Biochemist: The target is a bacterial protein containing a type I restriction-modification DNA specificity domain, and the binder is a 76-residue minibinder.

Target: MPDDWQKACLLDIADYTNGLAMQKYRPTSHEQGIFVMKIKELRQGFCDSSSELCSNTVNPFYLIHNGDVIFSWSGSLLVDFWCGGLCGLNQHLFKVTSNKYAKWFYYCWTKFHLHHFITEAADKATTMGHIKRENLAKAEVVIPTKQVYLTVGDLLGQIYNLMIANRIEINTLSALRDTLLPKLMSGEIDVSKIELG

Starting binder: HDDDSEEEAEEIEKQLEEAAKKLESLLKEYREISRSGSDDEDGRRRRADLLEKLFEQVEEVEVLLGLMPEIFASSR

Co-folded model of the target and the binder:
């Protein structure tokens, strides 16, 4: 990190890579397939039985894991840490990565500009819900001093990891509740086997 | 001028350091409660309340980072 604060743009600090047109990568009859993340799944934070499937053979770069930063640039605009387990990335979403900067840094700046883009679209009464790559290139960021970057990054990184862990736990508990609650209400499962919170 | 921009940048950096100290204190408290707290509803609620404070304080840091482009844009 430079010792002085520096002006840059989003594309200087991170790579924004679209997913695949997953309808071209359907699973064969010989494979179970992997759920596909579209905007619906990103918003709700998980895939479910209504989610589409893609082939197990898609390039692993387009397979998303817990903690990956996902950005939606069309339709609904959002950025988040994915916490819904393994899935394939749909073409309308971006995987956000960086070889130079830590996750907290490019997540924070993407989130900041996302809020700005939403506000501008609303103020101009435009119906266009799409962000172009040109908008990312013009979105200004500031690279802080090395000391600030490392100090803030250590703290924010720990807090974002706590957020991710909590969301994974919530998803796990919700799935357990949805599986076990009908059986508990019907009497199929012994109450002594259910963890009480 | 460059002097005005440098002074504004130093003030934001000071505020970031102060916000980071608040974050560090909240995170320490959360970890202590998590190590010694109960898993009943009261314990979960207390941890959840503290996480909410942490996330609110994170938003302050995010805002401070976002102010820097405006400072540089005001330069001639």
């Amino acid at each position: 990190m430079p010792d002085d604060w520096q002006k840059a743009c989003l594309l200087d600090i991170a790579d924004y890579t679209n997913g695949l047109a997953m309808q071209k990568y359907r699973p064969t009859s010989h494979e179970q397939g992997i759920f596909v993340m579209k905007i619906k799944e990103l918003r709700q934070g998980f895939c479910d039985s209504s989610s589409e499937l893609c082939s197990n053979t898609v390039n692993p770069f387009y397979l998303i894991h817990n903690g990956d930063v996902i950005f939606s640039w069309s339709g609904s605009l959002l950025v988040d840490f994915w916490c819904g387990g393994l899935c394939g990335l749909n073409q309308h979403l971006f995987k956000v990565t960086s070889n130079k900067y830590a996750k907290w840094f490019y997540y924070c700046w993407t989130k900041f500009h996302l809020h700005h883009f939403i506000t501008e679209a609303a103020d101009k009464a435009t119906t266009m819900g799409h962000i172009k790559r040109e908008n990312l290139a013009k979105a200004e960021v500031v690279i802080p001093t090395k000391q600030v970057y490392l100090t803030v990054g250590d703290l924010l990184g720990q807090i974002y990891n706590l957020m991710i862990a909590n969301r994974i736990e919530i998803n796990t508990l919700s799935a357990l509740r949805d599986t076990l609650l009908p059986k508990l209400m019907s009497g199929e499962i012994d109450v002594s086997k259910i963890e009480l919170g | 001028h460059d002097d005005d921009s440098e002074e504004e940048a130093e003030e934001i950096e000071k505020q970031l350091e102060e916000a980071a100290k608040k974050l560090e204190s909240l995170l320490k408290e959360y970890r202590e409660i998590s190590r010694s707290g109960s898993d009943d509803e009261d314990g979960r609620r207390r941890r959840a309340d503290l996480l909410e404070k942490l996330f609110e304080q994170v938003e302050e840091v995010e805002v401070l980072l976002g102010l820097m482009p405006e400072i540089f844009a005001s330069s001639r």

Where do they meet?

Structural biologist: Two binder helices lie against a largely hydrophobic surface of target helices, with adjoining strands and loops. Every structure and binding outcome here is computed rather than measured. Each step mutates the template, the best binder so far.

Biochemist: If we mutate arginine 31 to tyrosine, does the binder hold on any differently?

Structural biologist: Yes, it is predicted to hold on better, and this becomes the template. Both side chains hydrogen-bond to target Gln158, while binder Val58 loses contact with target Tyr160. The stiffer tyrosine may make that bond at less cost in flexibility.

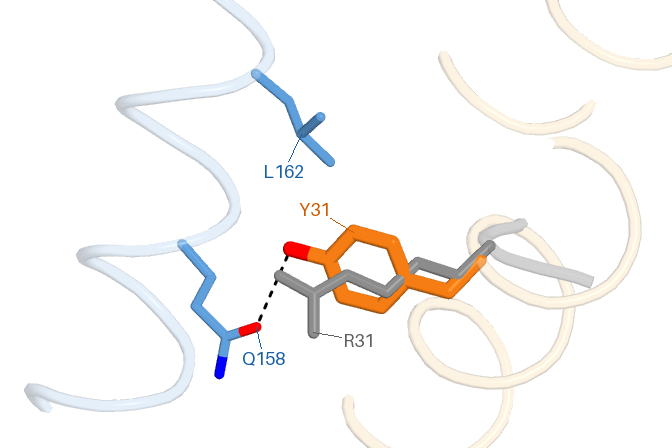
Arginine 31 to tyrosine beside target Gln158 and Leu162, with the old side chain gray, the new orange and target residues blue. Throughout, dashed lines are the polar contacts of just the one model drawn; the description keeps to bonds found in a majority of the models.

Biochemist: Does leucine 65 to phenylalanine bind more tightly or more loosely than the template?

Structural biologist: Neither; predicted binding is about the same, so leucine stays. It only grazes target Trp104 and Trp109, whereas the ring rests against both and Phe105. Elsewhere, contacts with the target helix around Leu155 are both gained and lost, which may offset the closer fit.

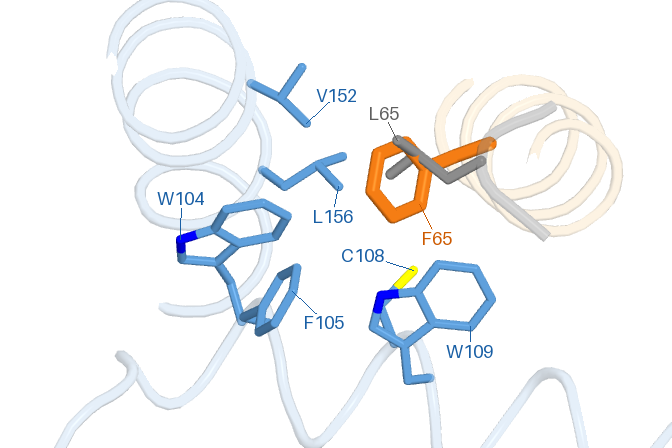
Leucine 65 to phenylalanine beside target Trp104, Phe105 and Trp109.

Biochemist: Which direction does binding move with leucine 54 to tryptophan plus glutamate 59 to leucine?

Structural biologist: Sharply downward in the prediction, so neither is kept. Binder Leu54 sits against target Ile159, while binder Glu59 has no consistent partner. The variant cannot be placed reliably. Tryptophan may crowd the interface, but this step cannot separate the mutations.

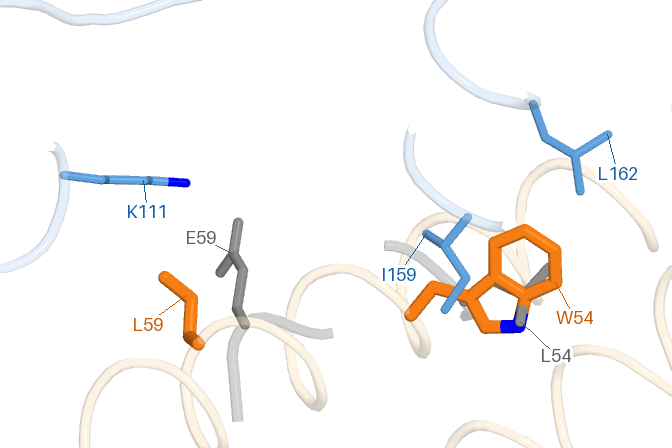
Leucine 54 to tryptophan and glutamate 59 to leucine, with target Lys111, Ile159 and Leu162.

Biochemist: Does glycine 66 to arginine weaken or strengthen binding?

Structural biologist: It weakens predicted binding, and the template stands. The glycine just brushes target Trp109 and Phe112. Arginine yields no dependable complex, perhaps because a long, charged side chain fits poorly against those rings.

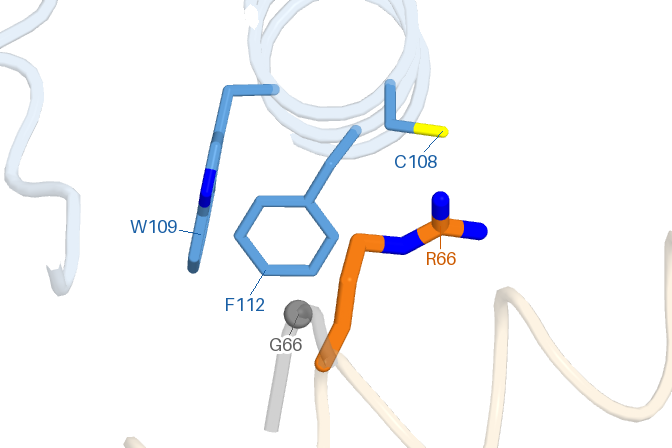
Glycine 66 to arginine beside target Cys108, Trp109 and Phe112.

Biochemist: Briefly, leucine 27 to methionine and binding?

Structural biologist: It greatly impairs modelled binding, so leucine stays. Binder Leu27 leans on target Gln158, and with methionine the binding arrangement becomes uncertain. Both are hydrophobic, which suggests that leucine's shape matters.

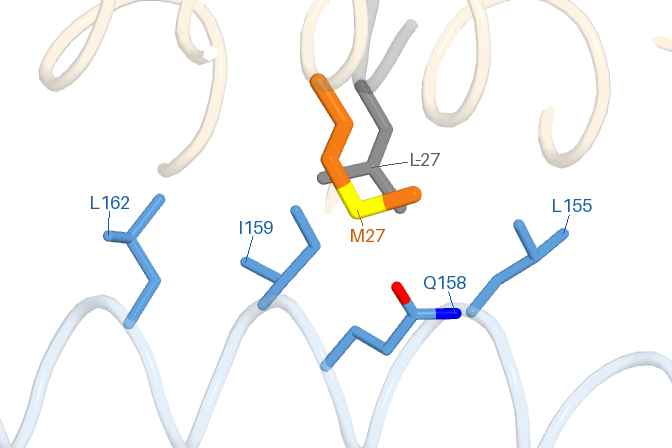
Leucine 27 to methionine beside target Leu155, Gln158, Ile159 and Leu162.

Biochemist: What's the outcome of leucine 27 to valine with leucine 51 to phenylalanine?

Structural biologist: A large predicted reduction, and both are dropped. In the template, Leu27 meets target Gln158, and Leu51 meets target Leu162 and Asn166. The new contacts are unresolved. Valine may fall short, phenylalanine may be too bulky, or both.

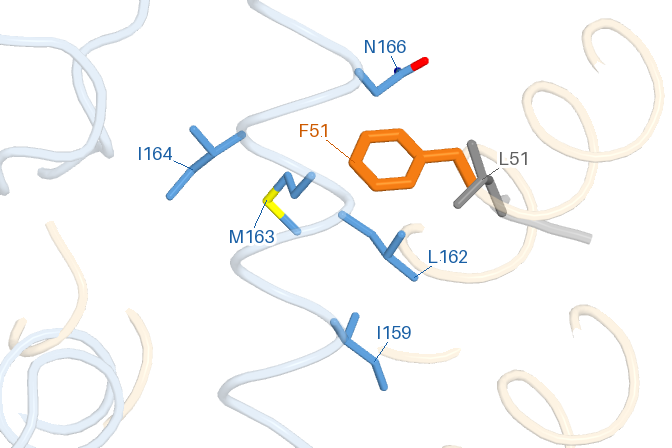
Leucine 51 to phenylalanine, laid onto the earlier design's pose, near target Leu162, Met163 and Asn166.

Biochemist: If we swap leucine 27 to isoleucine and serine 75 to glutamine, does the hold change?

Structural biologist: Yes, the binder is predicted to lose much of its hold, so the template stays. Binder Ser75 lies in a loop without a regular target contact, and the variant has no trustworthy placement. Given the methionine result, I suspect the altered shape beside target Gln158, although isoleucine is not tested alone.

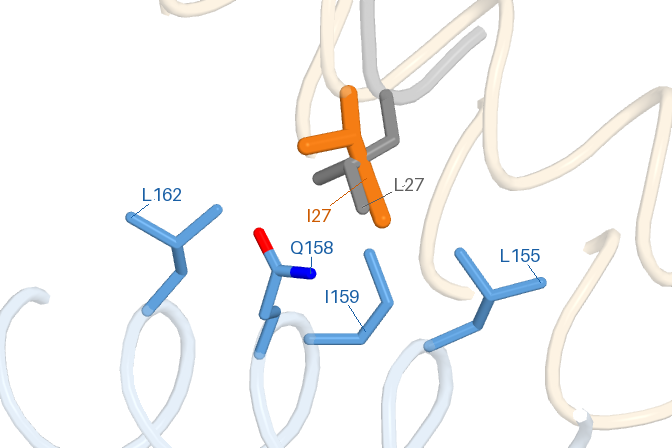
Leucine 27 to isoleucine beside target Leu155, Gln158, Ile159 and Leu162.

Biochemist: Is binding tighter or looser with valine 63 to alanine?

Structural biologist: Tighter, by prediction, making this the template. Neither residue keeps contact with the target, so contacts don't explain the gain. Alanine favors helices more than valine does and may steady the binder's second helix.

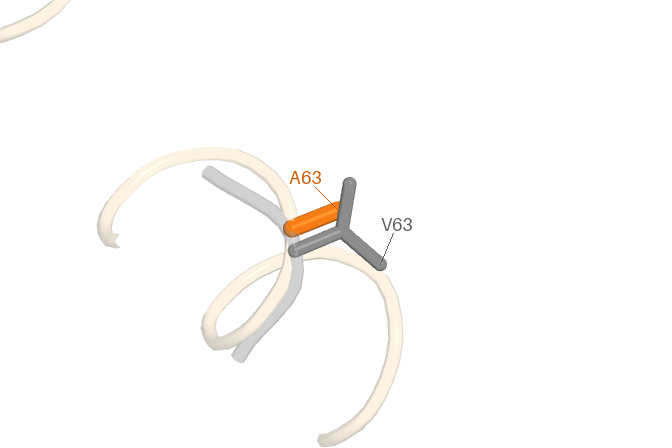
Valine 63 to alanine, with no target residue close enough to draw.

Biochemist: Which way does binding go with leucine 23 to tyrosine and leucine 65 to serine?

Structural biologist: Far downward, as computed, and neither carries forward. Binder Leu23 nestles against target Ile159, while binder Leu65 skims the patch around target Trp104 and Trp109. No convincing complex emerges. Tyrosine's bulk or serine's polarity could each disturb these hydrophobic surroundings.

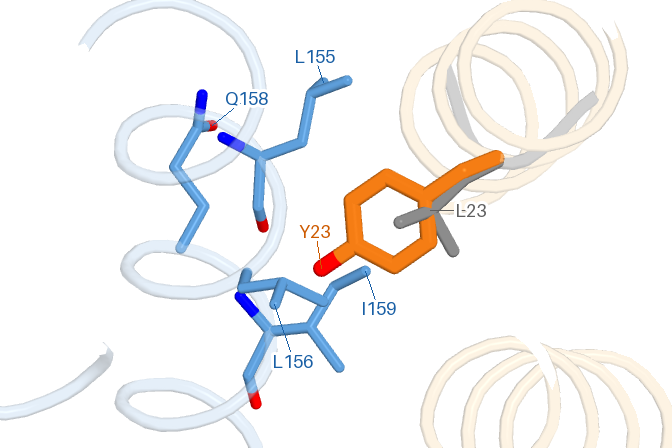
Leucine 23 to tyrosine, laid onto the earlier design's pose, near target Leu155 and Ile159.

Biochemist: Does alanine 73 to glycine strengthen or weaken binding?

Structural biologist: Neither; predicted binding is steady, and alanine remains. It lightly touches target Lys7 and Glu140, whereas glycine brushes only Lys7. Binder Phe72 also picks up target Met1. The methyl group seems to contribute little.

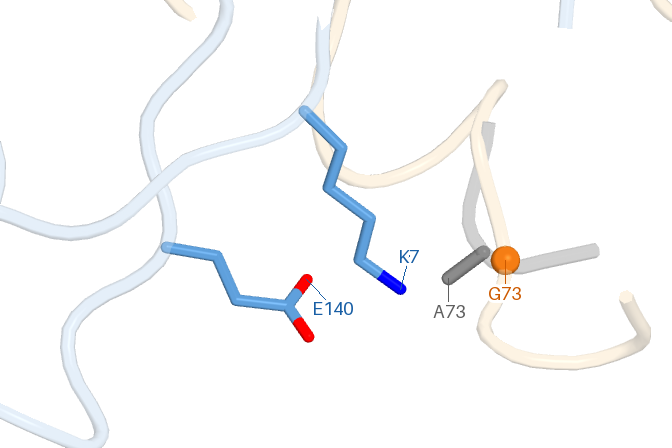
Alanine 73 to glycine beside target Lys7 and Glu140.

Biochemist: And the effect of glutamate 62 to phenylalanine?

Structural biologist: It severely impairs predicted binding and is discarded. Binder Glu62 lies against target Cys108 and Lys111, forming a salt bridge with that lysine and a hydrogen bond with target Tyr160. Phenylalanine can make neither bond and may be too large, but without a reliable structure the cause stays open.

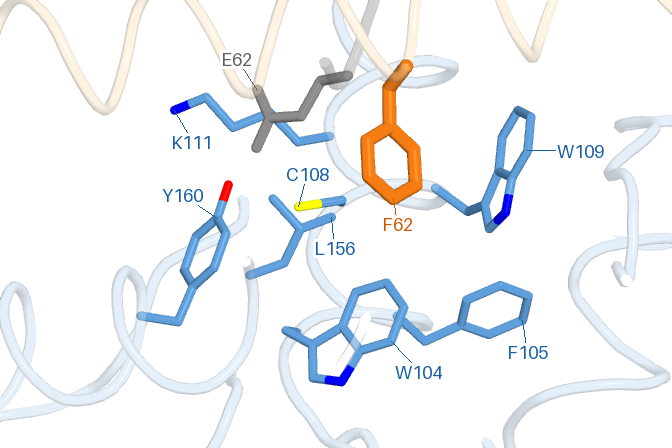
Glutamate 62 to phenylalanine beside target Cys108, Lys111 and Tyr160.

Biochemist: What's the binding outcome of glutamate 17 to phenylalanine?

Structural biologist: A predicted improvement, which gives a new template. The glutamate, on the first helix, has no lasting target contact, whereas the ring settles against target Gln147, Val148 and Thr151. Binder Pro69 loses target Val141, but the newly covered surface probably outweighs that.

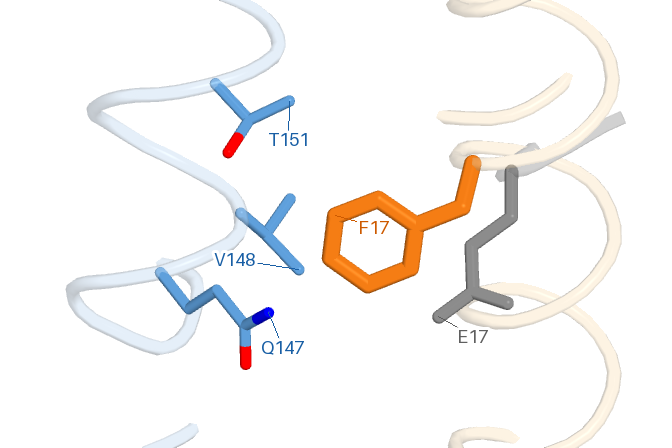
Glutamate 17 to phenylalanine beside target Gln147, Val148 and Thr151.

Biochemist: If we put leucine 65 to phenylalanine into this template, does it hold on differently?

Structural biologist: Not really; the predicted hold is as before, so leucine stays. Its glancing contacts give way to packing against target Trp5, Trp104, Trp109, Pro144, Val148 and Val152. The ring appears to fit, but more contact need not mean a better design.

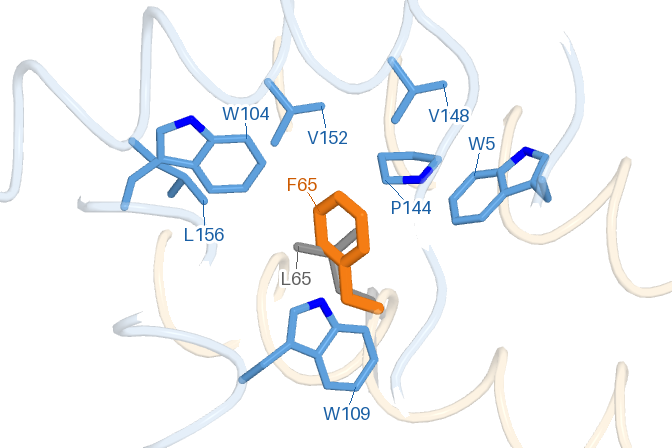
Leucine 65 to phenylalanine among target Trp5, Trp104, Trp109, Pro144, Val148 and Val152.

Biochemist: Do alanine 9 to lysine and phenylalanine 72 to leucine make binding tighter or looser?

Structural biologist: Tighter in the prediction, and both join the template. Where alanine has no stable contact, binder Lys9 forms a salt bridge with target Asp4 and lies along target Trp5. Binder Leu72 keeps phenylalanine's contacts with target Trp5, Lys7 and Val142 and adds Gln6. Target Trp5 also gains a hydrogen bond from binder Glu13 and packing from binder Leu65, though binder Glu6 now approaches the like-charged Asp4. Enclosing the tryptophan may help, but neither mutation can take sole credit.

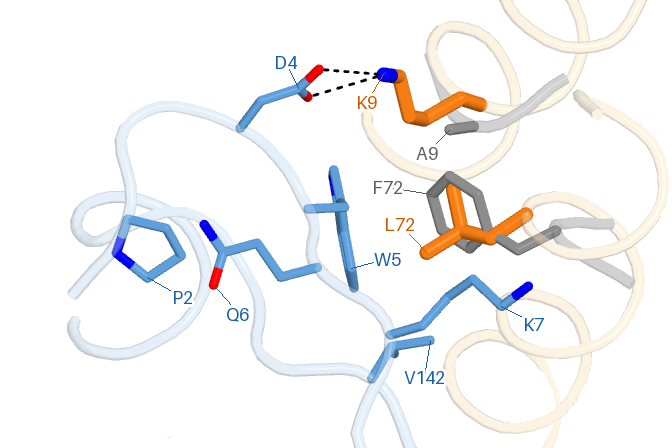
Alanine 9 to lysine and phenylalanine 72 to leucine, with target Asp4, Trp5, Gln6, Lys7 and Val142.

Biochemist: Which direction does binding move with leucine 23 to isoleucine and glutamate 62 to asparagine?

Structural biologist: Upward, as modelled, and both are kept. Binder Ile23 retains leucine's contacts with target Leu155 and Ile159. Binder Asn62 still meets target Cys108 but gives up the bonds to Lys111 and Tyr160. Binder Val58 and Leu72 also lose target Leu156 and Gln6, respectively. These contacts don't explain the gain, and either mutation could be responsible. Still, glutamate's bonds look dispensable here, so phenylalanine at 62 more likely suffers from its bulk or hydrophobicity.

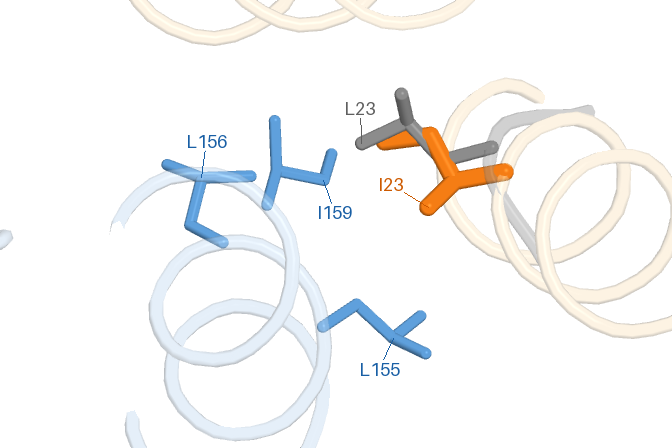
Leucine 23 to isoleucine beside target Leu155, Leu156 and Ile159.

Biochemist: Where does that leave the design?

Structural biologist: This template is the best overall, predicted to bind far better than the start. It carries Lys9, Phe17, Ile23, Tyr31, Asn62, Ala63 and Leu72.

Final binder: HDDDSEEEKEEIEKQLFEAAKKIESLLKEYYEISRSGSDDEDGRRRRADLLEKLFEQVEEVNALLGLMPEILASSR

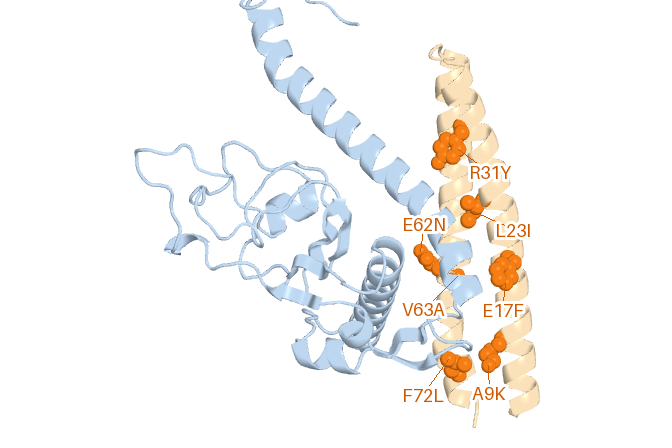
The final complex, with the target pale blue, the binder pale orange and side chains that differ from the start as orange spheres.

Biochemist: What does this target want from a binder?

Structural biologist: The predictions favor closely fitted hydrophobic side chains along the target helix from Leu155 to Met163, supplied by binder Ile23, Leu27, Tyr30, Leu51, Leu54, Phe55, Val58 and Val61. Binder Tyr31 adds a hydrogen bond to target Gln158, and a ring at binder position 17 extends the interface toward target Val148.

They also favor surrounding target Trp5 with binder Leu16, Leu65, Met68 and Leu72, alongside Glu13 for a hydrogen bond and Lys9 to pair with target Asp4. On the binder's second helix, alanine suits position 63, and a modest polar side chain suits 62.

They argue against replacing binder Leu27, or placing phenylalanine at 62 or arginine at 66. Large rings at 23, 51 and 54 and serine at 65 are suspect, though each appears only alongside another mutation. Enlarging binder Leu65 to phenylalanine adds contacts without a predicted benefit.